User: Arginine dominates the tail of this target, a DUF4345 domain-containing protein from Actinomycetes. What does an antibody Fv need to recognize it?

Target: MTSNERALVATLAALGALPVASGLRGIMAGPSAVPGGSTANASVDSEYRFVNTFWLAAGMGLWWSLLAPAERATTTRSVLALAGAGGVPRLLSWRSTGRPHPVFQAATVLELVGMPATLAWHNSVFPVGGRRLRSR

Starting Fv: VH: EVQLVESGGGLVQPGGSLRLSCAASGFTFSVYIMNWVRQAPGKGLEWVGQIESKQYSYTTHYAESVKGRFTISRDDSKNSLYLQMNSLKTEDTAVYYCARLHYYDGSFDYWGQGTTVTVSS VL: DIVMTQTPLSLSVTPGQPASISCKSSQSLVDSDGDNGLNWVLQKPGQSPQRLIYEASNRASGVPDRFSGSGSGTDFTLKISRVEAEDVGVYYCMQDYADPTFGQGTKLEIK

Predicted structure:
Amino acid sequence: MTSNERALVATLAALGALPVASGLRGIMAGPSAVPGGSTANASVDSEYRFVNTFWLAAGMGLWWSLLAPAERATTTRSVLALAGAGGVPRLLSWRSTGRPHPVFQAATVLELVGMPATLAWHNSVFPVGGRRLRSR
Amino acid sequence: EVQLVESGGGLVQPGGSLRLSCAASGFTFSVYIMNWVRQAPGKGLEWVGQIESKQYSYTTHYAESVKGRFTISRDDSKNSLYLQMNSLKTEDTAVYYCARLHYYDGSFDYWGQGTTVTVSS
Amino acid sequence: DIVMTQTPLSLSVTPGQPASISCKSSQSLVDSDGDNGLNWVLQKPGQSPQRLIYEASNRASGVPDRFSGSGSGTDFTLKISRVEAEDVGVYYCMQDYADPTFGQGTKLEIK
């Protein structure tokens, strides 16, 4: 791999640690461990832990994609796109319920700005679906 | 740094066989479509054939002049491209290049140094 | 097979003067995205071929801006605004629309 490829893969591996760690914490400890959070009723607690299963899987899926970064480029981009899209619901929550803890403000910026920037970088290094000849 | 290095060229009699290799390094070989291109002495470039990547099931395509006689294969675990040439003719005398199809734009963005095949009595 | 016809086949140019090479294909090279599957390749004396222009008009990395490609469909042109001694070699057009085919080549020499 080139220097740029190594830097991108290292950055993506580090970014994957966020959903793996926070997903696992959300599963194990529930919503009461959320920064700025408080005890939730049983229904919200149940849903929160369930949803974090998918967040954990996204982080692990990102790491799996990095074992073959060019071959699994579609998986990498899908995870980054979903994470970036998640910033929109964070804005809806901000509008509906007010300013969240600074951690979630930072997450919003990472998702709405950082993920598109990382997708652009990834596209410059590992274009998805290396092209066949145009007639095929 | 992307490198393609051909080997296995030599002198062979008409009707003989020869196997060329291309060793790839500096990129993720398994996702690239790979090509063989040849150049007869004093002549222009002629595409020989191509092998597609794993995501396209390693499908092969050949120029009509070599179809049925040449077989392209690859071993992604060894980062290697191969050209098996059978029933060789004097017209197959050429320098053989391996070339990488660009991941995105369809050009041949990297070429090896070439290996010389001479088919002569 | 798509036939690629280059003109001229040989070109002798005084340093600093422009050069122009034509390539015509036997069928359109435009894909469903509107991009042209036409490339220009240079082979300098004693060297392997190298990419110059892709998709008719885009310069490859490291190619000086005195090289330009134009055209669409079946008619394409490579222009060198000021020929330098390092530009000598054989220029090929190549299509990537279908099974690749090359033009006959244009040998560029310095007068």
């Amino acid at each position: 791999m080139t220097s740029n490829e190594r830097a991108l893969v290292a950055t993506l591996a580090a970014l994957g640690a966020l959903p793996v760690a926070s997903g696992l914490r959300g599963i194990m400890a529930g919503p009461s461990a959320v920064p700025g959070g408080s005890t939730a009723n049983a229904s919200v607690d149940s849903e929160y832990r369930f949803v974090n299963t998918f967040w954990l899987a996204a982080g692990m899926g990102l790491w799996w994609s990095l074992l073959a970064p060019a071959e699994r480029a579609t998986t990498t981009r899908s995870v980054l796109a979903l994470a970036g899209a998640g910033g929109v619901p964070r804005l809806l929550s901000w509008r509906s319920t007010g300013r969240p803890h600074p951690v979630f403000q930072a997450a919003t910026v990472l998702e709405l700005v950082g993920m598109p920037a990382t997708l652009a970088w990834h596209n410059s290094v590992f274009p998805v679906g290396g092209r066949r000849l145009r007639s095929r | 740094e992307v490198q393609l290095v051909e080997s296995g060229g030599g002198l062979v009699q008409p009707g003989g066989s020869l196997r060329l290799s291309c060793a790839a390094s500096g990129f993720t070989f398994s996702v690239y479509i790979m090509n063989w291109v040849r150049q007869a002495p004093g002549k222009g470039l002629e595409w020989v054939g191509q092998i597609e990547s794993k995501q396209y099931s390693y499908t092969t395509h050949y120029a009509e002049s070599v179809k049925g006689r040449f077989t392209i294969s690859r071993d992604d675990s060894k980062n290697s491209l191969y050209l098996q040439m059978n029933s060789l003719k004097t017209e197959d005398t050429a320098v053989y290049y391996c070339a990488r199809l660009h991941y995105y734009d369809g050009s041949f963005d990297y070429w090896g140094q070439g290996t010389t095949v001479t088919v002569s009595s | 097979d798509i036939v690629m016809t280059q003109t001229p086949l040989s070109l002798s140019v005084t340093p600093g003067q422009p050069a122009s090479i034509s390539c015509k294909s036997s069928q359109s090279l435009v894909d469903s995205d509107g991009d042209n599957g036409l490339n220009w390749v240079l082979q300098k004396p004693g060297q392997s071929p190298q990419r110059l222009i892709y998709e008719a008009s885009n310069r490859a990395s490291g190619v000086p801006d005195r090289f330009s490609g134009s055209g669409s469909g079946t008619d394409f042109t490579l222009k060198i605004s000021r020929v330098e001694a390092e530009d000598v070699g054989v220029y090929y057009c190549m299509q990537d629309y279908a099974d690749p085919t090359f033009g006959q080549g244009t040998k560029l020499e310095i007068k």

Reply: Comparing variants offers clues, though all structures and binding effects here are computed, with no experimental test. H: and L: mark heavy- and light-chain residues, numbered sequentially along each chain; unprefixed residues belong to the target.

User: What does H:Y56N + L:N36D do?

Reply: Computed binding goes up, making this the working design. The starting Fv has no reliable placement. Now H:Asn56 in CDR-H2 hydrogen-bonds to the Gly129 backbone and rests against Arg132, while L:Asp36 in CDR-L1 grazes Arg134. Either substitution could be responsible.

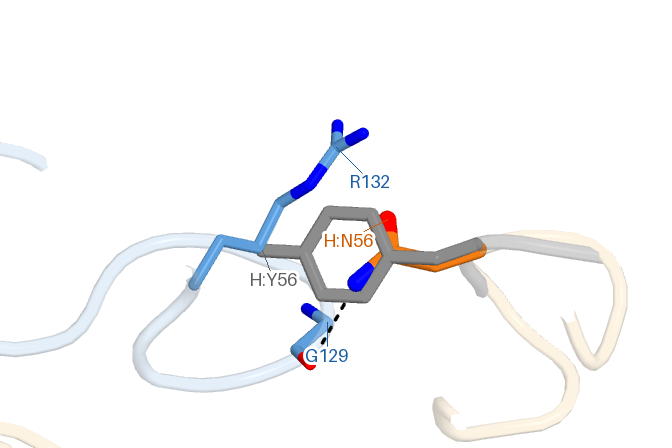
H:Y56N near Gly129 and Arg132, with the old binder overlaid on the new pose, the old side chain gray, the new orange and target residues blue. Each close-up shows one of several predicted models, with close polar atoms joined by dashes; some don't hold up in repeat predictions, and the text doesn't count them.

User: And H:Y104T, in CDR-H3?

Reply: Computed binding is about level, so the working design stays. Threonine keeps tyrosine's hydrogen bond to Glu5 and contact with Phe126, loses packing against Glu5 and Ala70, and bonds through its backbone to Arg131. CDR-H2 loses hydrogen bonds to Gly129, so gains and losses may cancel.

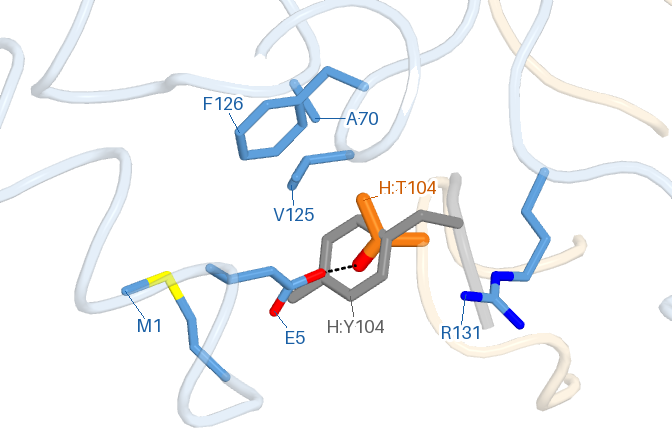
H:Y104T with Met1, Glu5, Ala70, Val125, Phe126 and Arg131.

User: How about L:D96Y, in CDR-L3?

Reply: It is strongly disfavored by the calculation. Aspartate forms a salt bridge with Arg134, and the tyrosine variant cannot be placed reliably. That charge pair probably matters in this background.

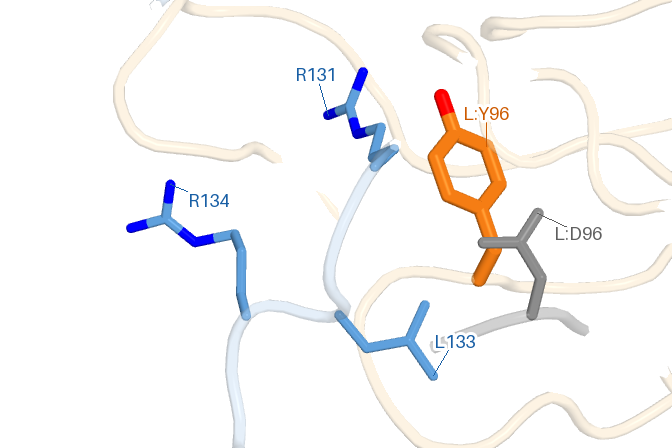
L:D96Y with Arg131, Leu133 and Arg134.

User: What happens with H:Q50I?

Reply: This variant is expected to be a much weaker binder. The CDR-H2 glutamine only brushes Leu133 and Arg136, yet isoleucine leaves the binding mode uncertain. Such light contacts don't explain the drop.

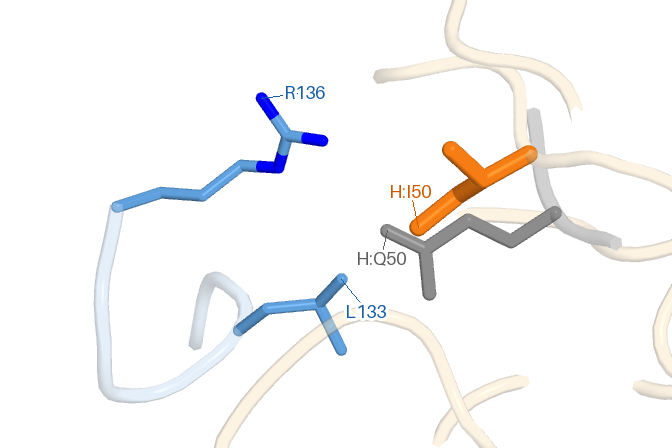
H:Q50I with Leu133 and Arg136.

User: And H:F27N + H:N56E?

Reply: Computed binding goes down. H:Phe27 in CDR-H1 only skims Glu71, whereas H:Asn56 bonds to the Gly129 backbone, and the variant has no dependable placement. Glutamate cannot donate hydrogen bonds as asparagine does, but losing phenylalanine might also disturb CDR-H1.

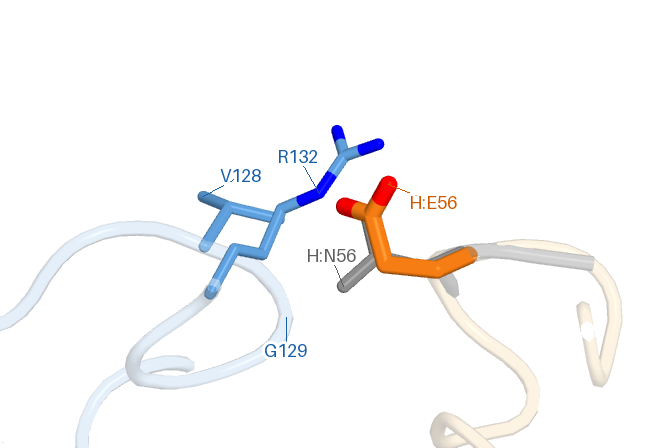
H:N56E near Val128, Gly129 and Arg132, with the variant overlaid on the earlier design's pose.

User: What about H:Q55H + H:G106Q + L:A98I?

Reply: The set is computed to be very unfavorable, and no clear complex emerges. It removes the CDR-H2 glutamine that bonds to the Gly129 backbone. It also enlarges small CDR3 residues: H:Gly106 beside Arg131 and Arg134, and L:Ala98 beside Leu133 and Ser135. Crowding is plausible, but no single cause is isolated.

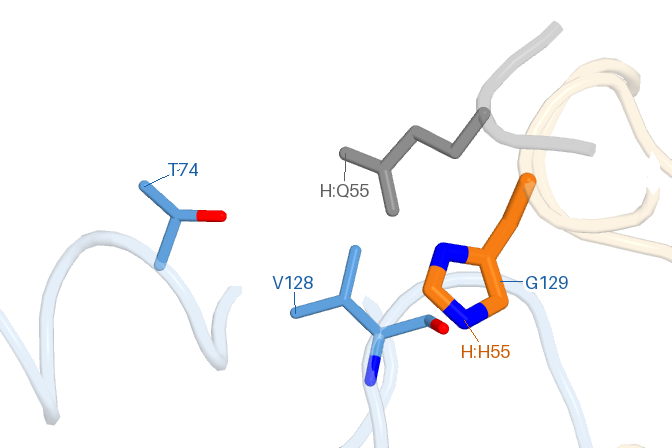
H:Q55H with Thr74, Val128 and Gly129.

User: How does H:Y104T + L:D96Y + L:D99N fare?

Reply: It is expected to be a much stronger binder and becomes the working design. H:Thr104 gives up Glu5 and Ala70, keeps Phe126 and bonds through its backbone to Arg131. In CDR-L3, L:Tyr96 trades the Arg134 salt bridge for a hydrogen bond to the Arg131 backbone and packing against Arg131 and Leu133. L:Asn99 loses the Arg136 salt bridge and just reaches Leu133.

CDR-H2 adjusts too: H:Gln50 settles against Leu133, H:Gln55 bonds to Thr74, and H:Asn56 switches from the backbone of Gly129 to that of Val128. Alone, H:Y104T is neutral and L:D96Y strongly disfavored, so the substitutions seem to depend on one another, though L:D99N is never seen by itself.

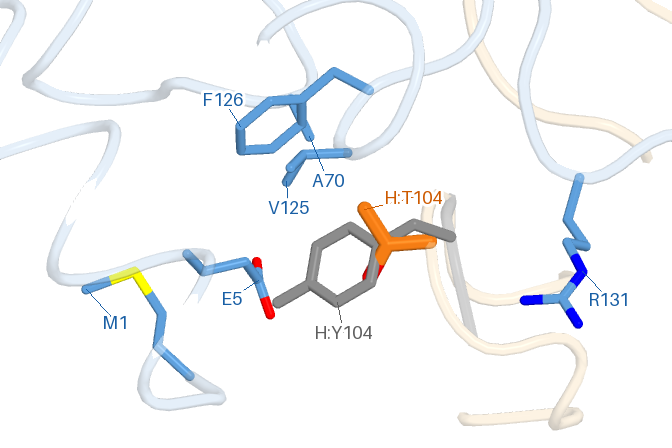
H:Y104T in the combined variant, with Met1, Glu5, Ala70, Val125, Phe126 and Arg131.

User: What does H:I33N do in CDR-H1?

Reply: Computed binding goes down sharply. Isoleucine lies against Gly130 and Arg132; asparagine instead bonds to the Arg131 backbone. H:Asn56 shifts from Val128 back to Gly129, and H:Leu101 loses its packing against Arg131. A new hydrogen bond apparently cannot replace the nonpolar fit.

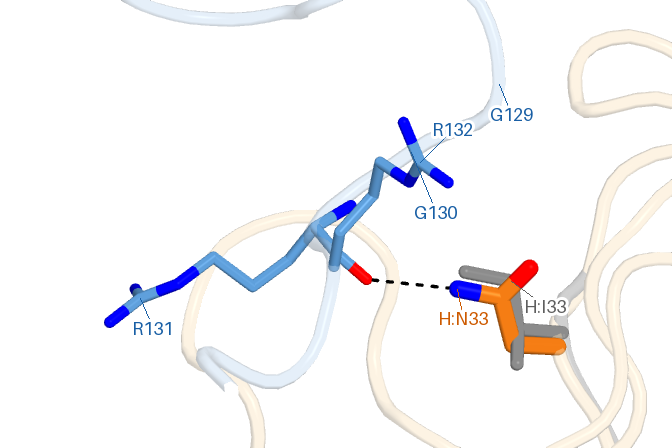
H:I33N with Gly129, Gly130, Arg131 and Arg132.

User: And H:V31E + H:N56R + H:G106Y?

Reply: The calculation heavily disfavors this variant and finds no trustworthy placement. H:Val31 in CDR-H1 contacts Glu71 and H:Asn56 bonds to Arg132, so both replacements could bring like charges together. Tyrosine may also be too large where H:Gly106 grazes Arg131. Their effects can't be separated.

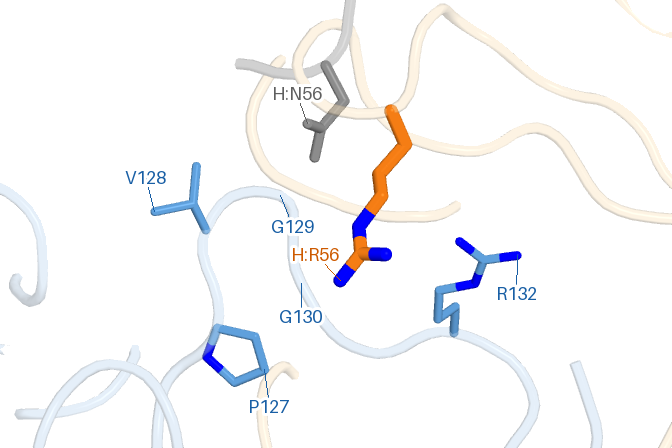
H:N56R with Pro127, Val128, Gly129, Gly130 and Arg132.

User: What about H:H102S, in CDR-H3?

Reply: It is favored by the calculation and joins the working design. Histidine only brushes Arg131, and serine makes no lasting target contact. Arg131 changes salt-bridge partner from L:Asp31 to L:Asp33 and loses its backbone bond with H:Tyr103. The benefit is probably indirect, perhaps room for the arginine to reposition.

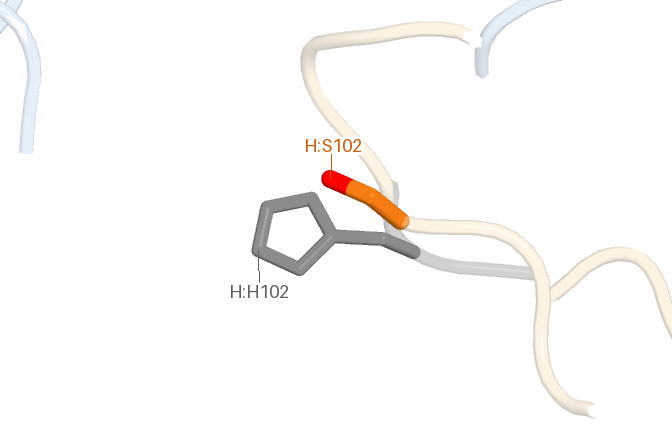
H:H102S, with no target residue close enough to draw.

User: And H:T104F?

Reply: A far weaker binder is expected. Threonine nestles against Val125 and Phe126 while its backbone bonds to Arg131; with phenylalanine, the complex is unresolved. Tyrosine does about as well as threonine in the earlier background, so either the shared hydroxyl matters or the rearranged interface no longer accommodates a ring.

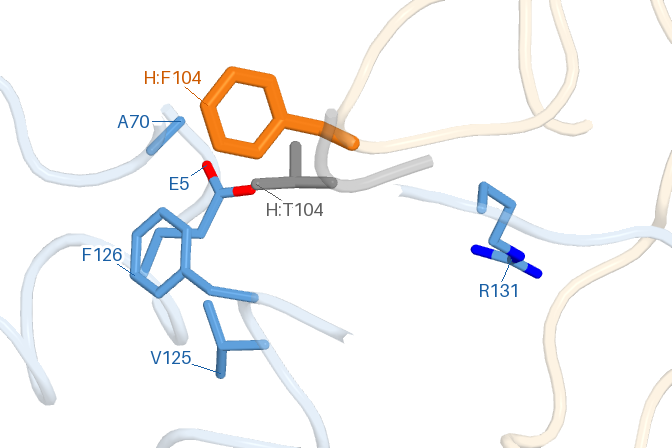
H:T104F with Glu5, Ala70, Val125, Phe126 and Arg131.

User: What happens with H:Q55K + H:T104Y + L:N99D?

Reply: Computed binding falls steeply, with no credible binding mode. In the working design, H:Gln55 bonds to Thr74 and the Gly129 backbone, H:Thr104 meets Val125 and Phe126, and L:Asn99 bonds to Arg136. Lysine may be a poor stand-in for the amide. The reversions also pair L:Tyr96 with H:Tyr104 and L:Asp99 again, a combination already disfavored.

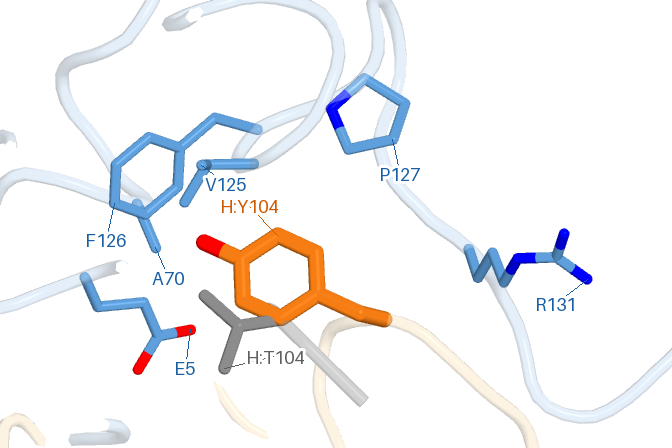
H:T104Y with Glu5, Ala70, Val125, Phe126, Pro127 and Arg131.

User: How about H:E52W + H:N56W + L:N99W?

Reply: Together they are computed to be highly unfavorable, and the Fv's position becomes uncertain. Tryptophans replace the side chains behind the CDR-H2 salt bridge from H:Glu52 to Arg132 and the hydrogen bonds to Val128 and Arg136. Lost polar pairing and added bulk could both contribute.

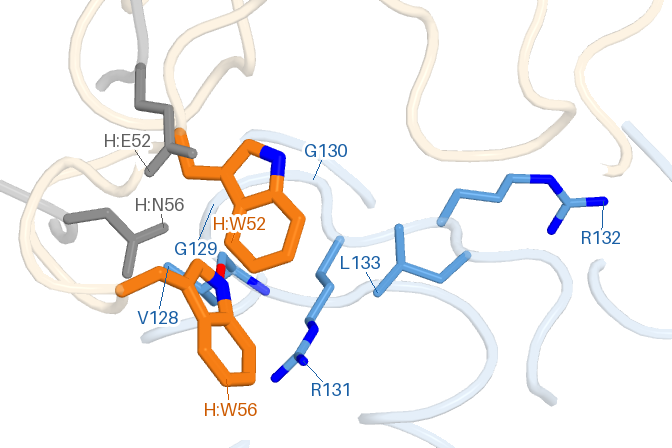
H:E52W + H:N56W with the target stretch from Val128 to Leu133.

User: And H:Y103K + L:Y97I?

Reply: This pair is strongly disfavored by the calculation. H:Tyr103 in CDR-H3 lies across Ala70, Phe126, Pro127, Gly129 and Gly130. Lysine still bonds to the target backbone but packs only against Ala70. In CDR-L3, L:Tyr97 holds Arg134 through packing and a backbone hydrogen bond, whereas isoleucine makes no persistent contact. Broad rings seem to suit these surfaces, though neither substitution is isolated.

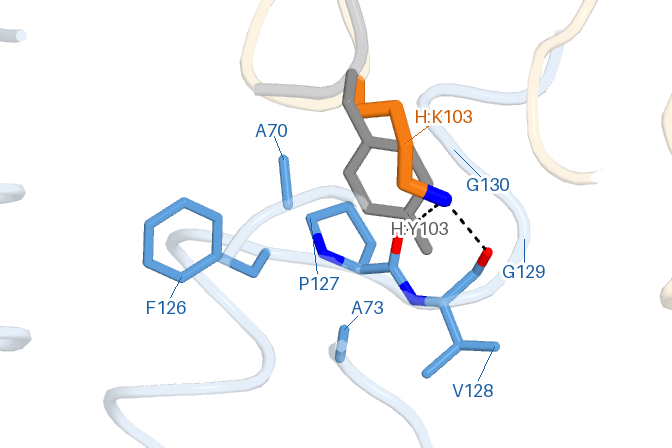
H:Y103K with Ala70, Ala73 and the target stretch from Phe126 to Gly130.

User: Which design comes out best overall?

Reply: The one carrying H:Y56N + H:H102S + H:Y104T + L:N36D + L:D96Y + L:D99N. It is expected to be a much stronger binder than the start, with a confidently modeled interface.

Final Fv: VH: EVQLVESGGGLVQPGGSLRLSCAASGFTFSVYIMNWVRQAPGKGLEWVGQIESKQNSYTTHYAESVKGRFTISRDDSKNSLYLQMNSLKTEDTAVYYCARLSYTDGSFDYWGQGTTVTVSS VL: DIVMTQTPLSLSVTPGQPASISCKSSQSLVDSDGDDGLNWVLQKPGQSPQRLIYEASNRASGVPDRFSGSGSGTDFTLKISRVEAEDVGVYYCMQYYANPTFGQGTKLEIK

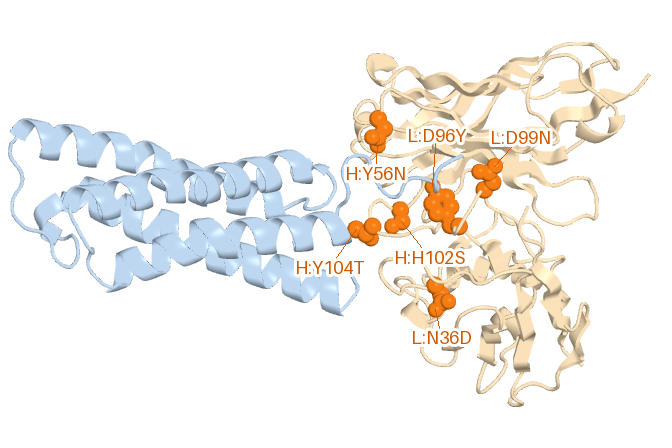
The whole final complex, with the target pale blue, the binder pale orange and side chains that differ from the start as orange spheres.

User: So what does this target want from a binder?

Reply: The predictions favor gripping the loop from Phe126 to Arg136 by both backbone and side chains. That means neutral amides at H:55 and H:56 for backbone hydrogen bonds, nonpolar H:Ile33 against Gly130 and Arg132, H:Gln50 against Leu133, and tyrosines at H:103 and L:97 for broad packing. H:Thr104, L:Tyr96 and L:Asn99 are favored as a set, with a small serine at H:102. The acidic H:Glu52, L:Asp31 and L:Asp33 pair with Arg132, Arg134 and Arg131 respectively, while CDR-H1 holds Glu71.

The predictions argue against asparagine at H:33, isoleucine at H:50, phenylalanine at H:104 and tyrosine introduced alone at L:96. Less certainly, since those substitutions come in groups, they disfavor charge or bulk at H:55 and H:56, and larger residues in place of H:Gly106.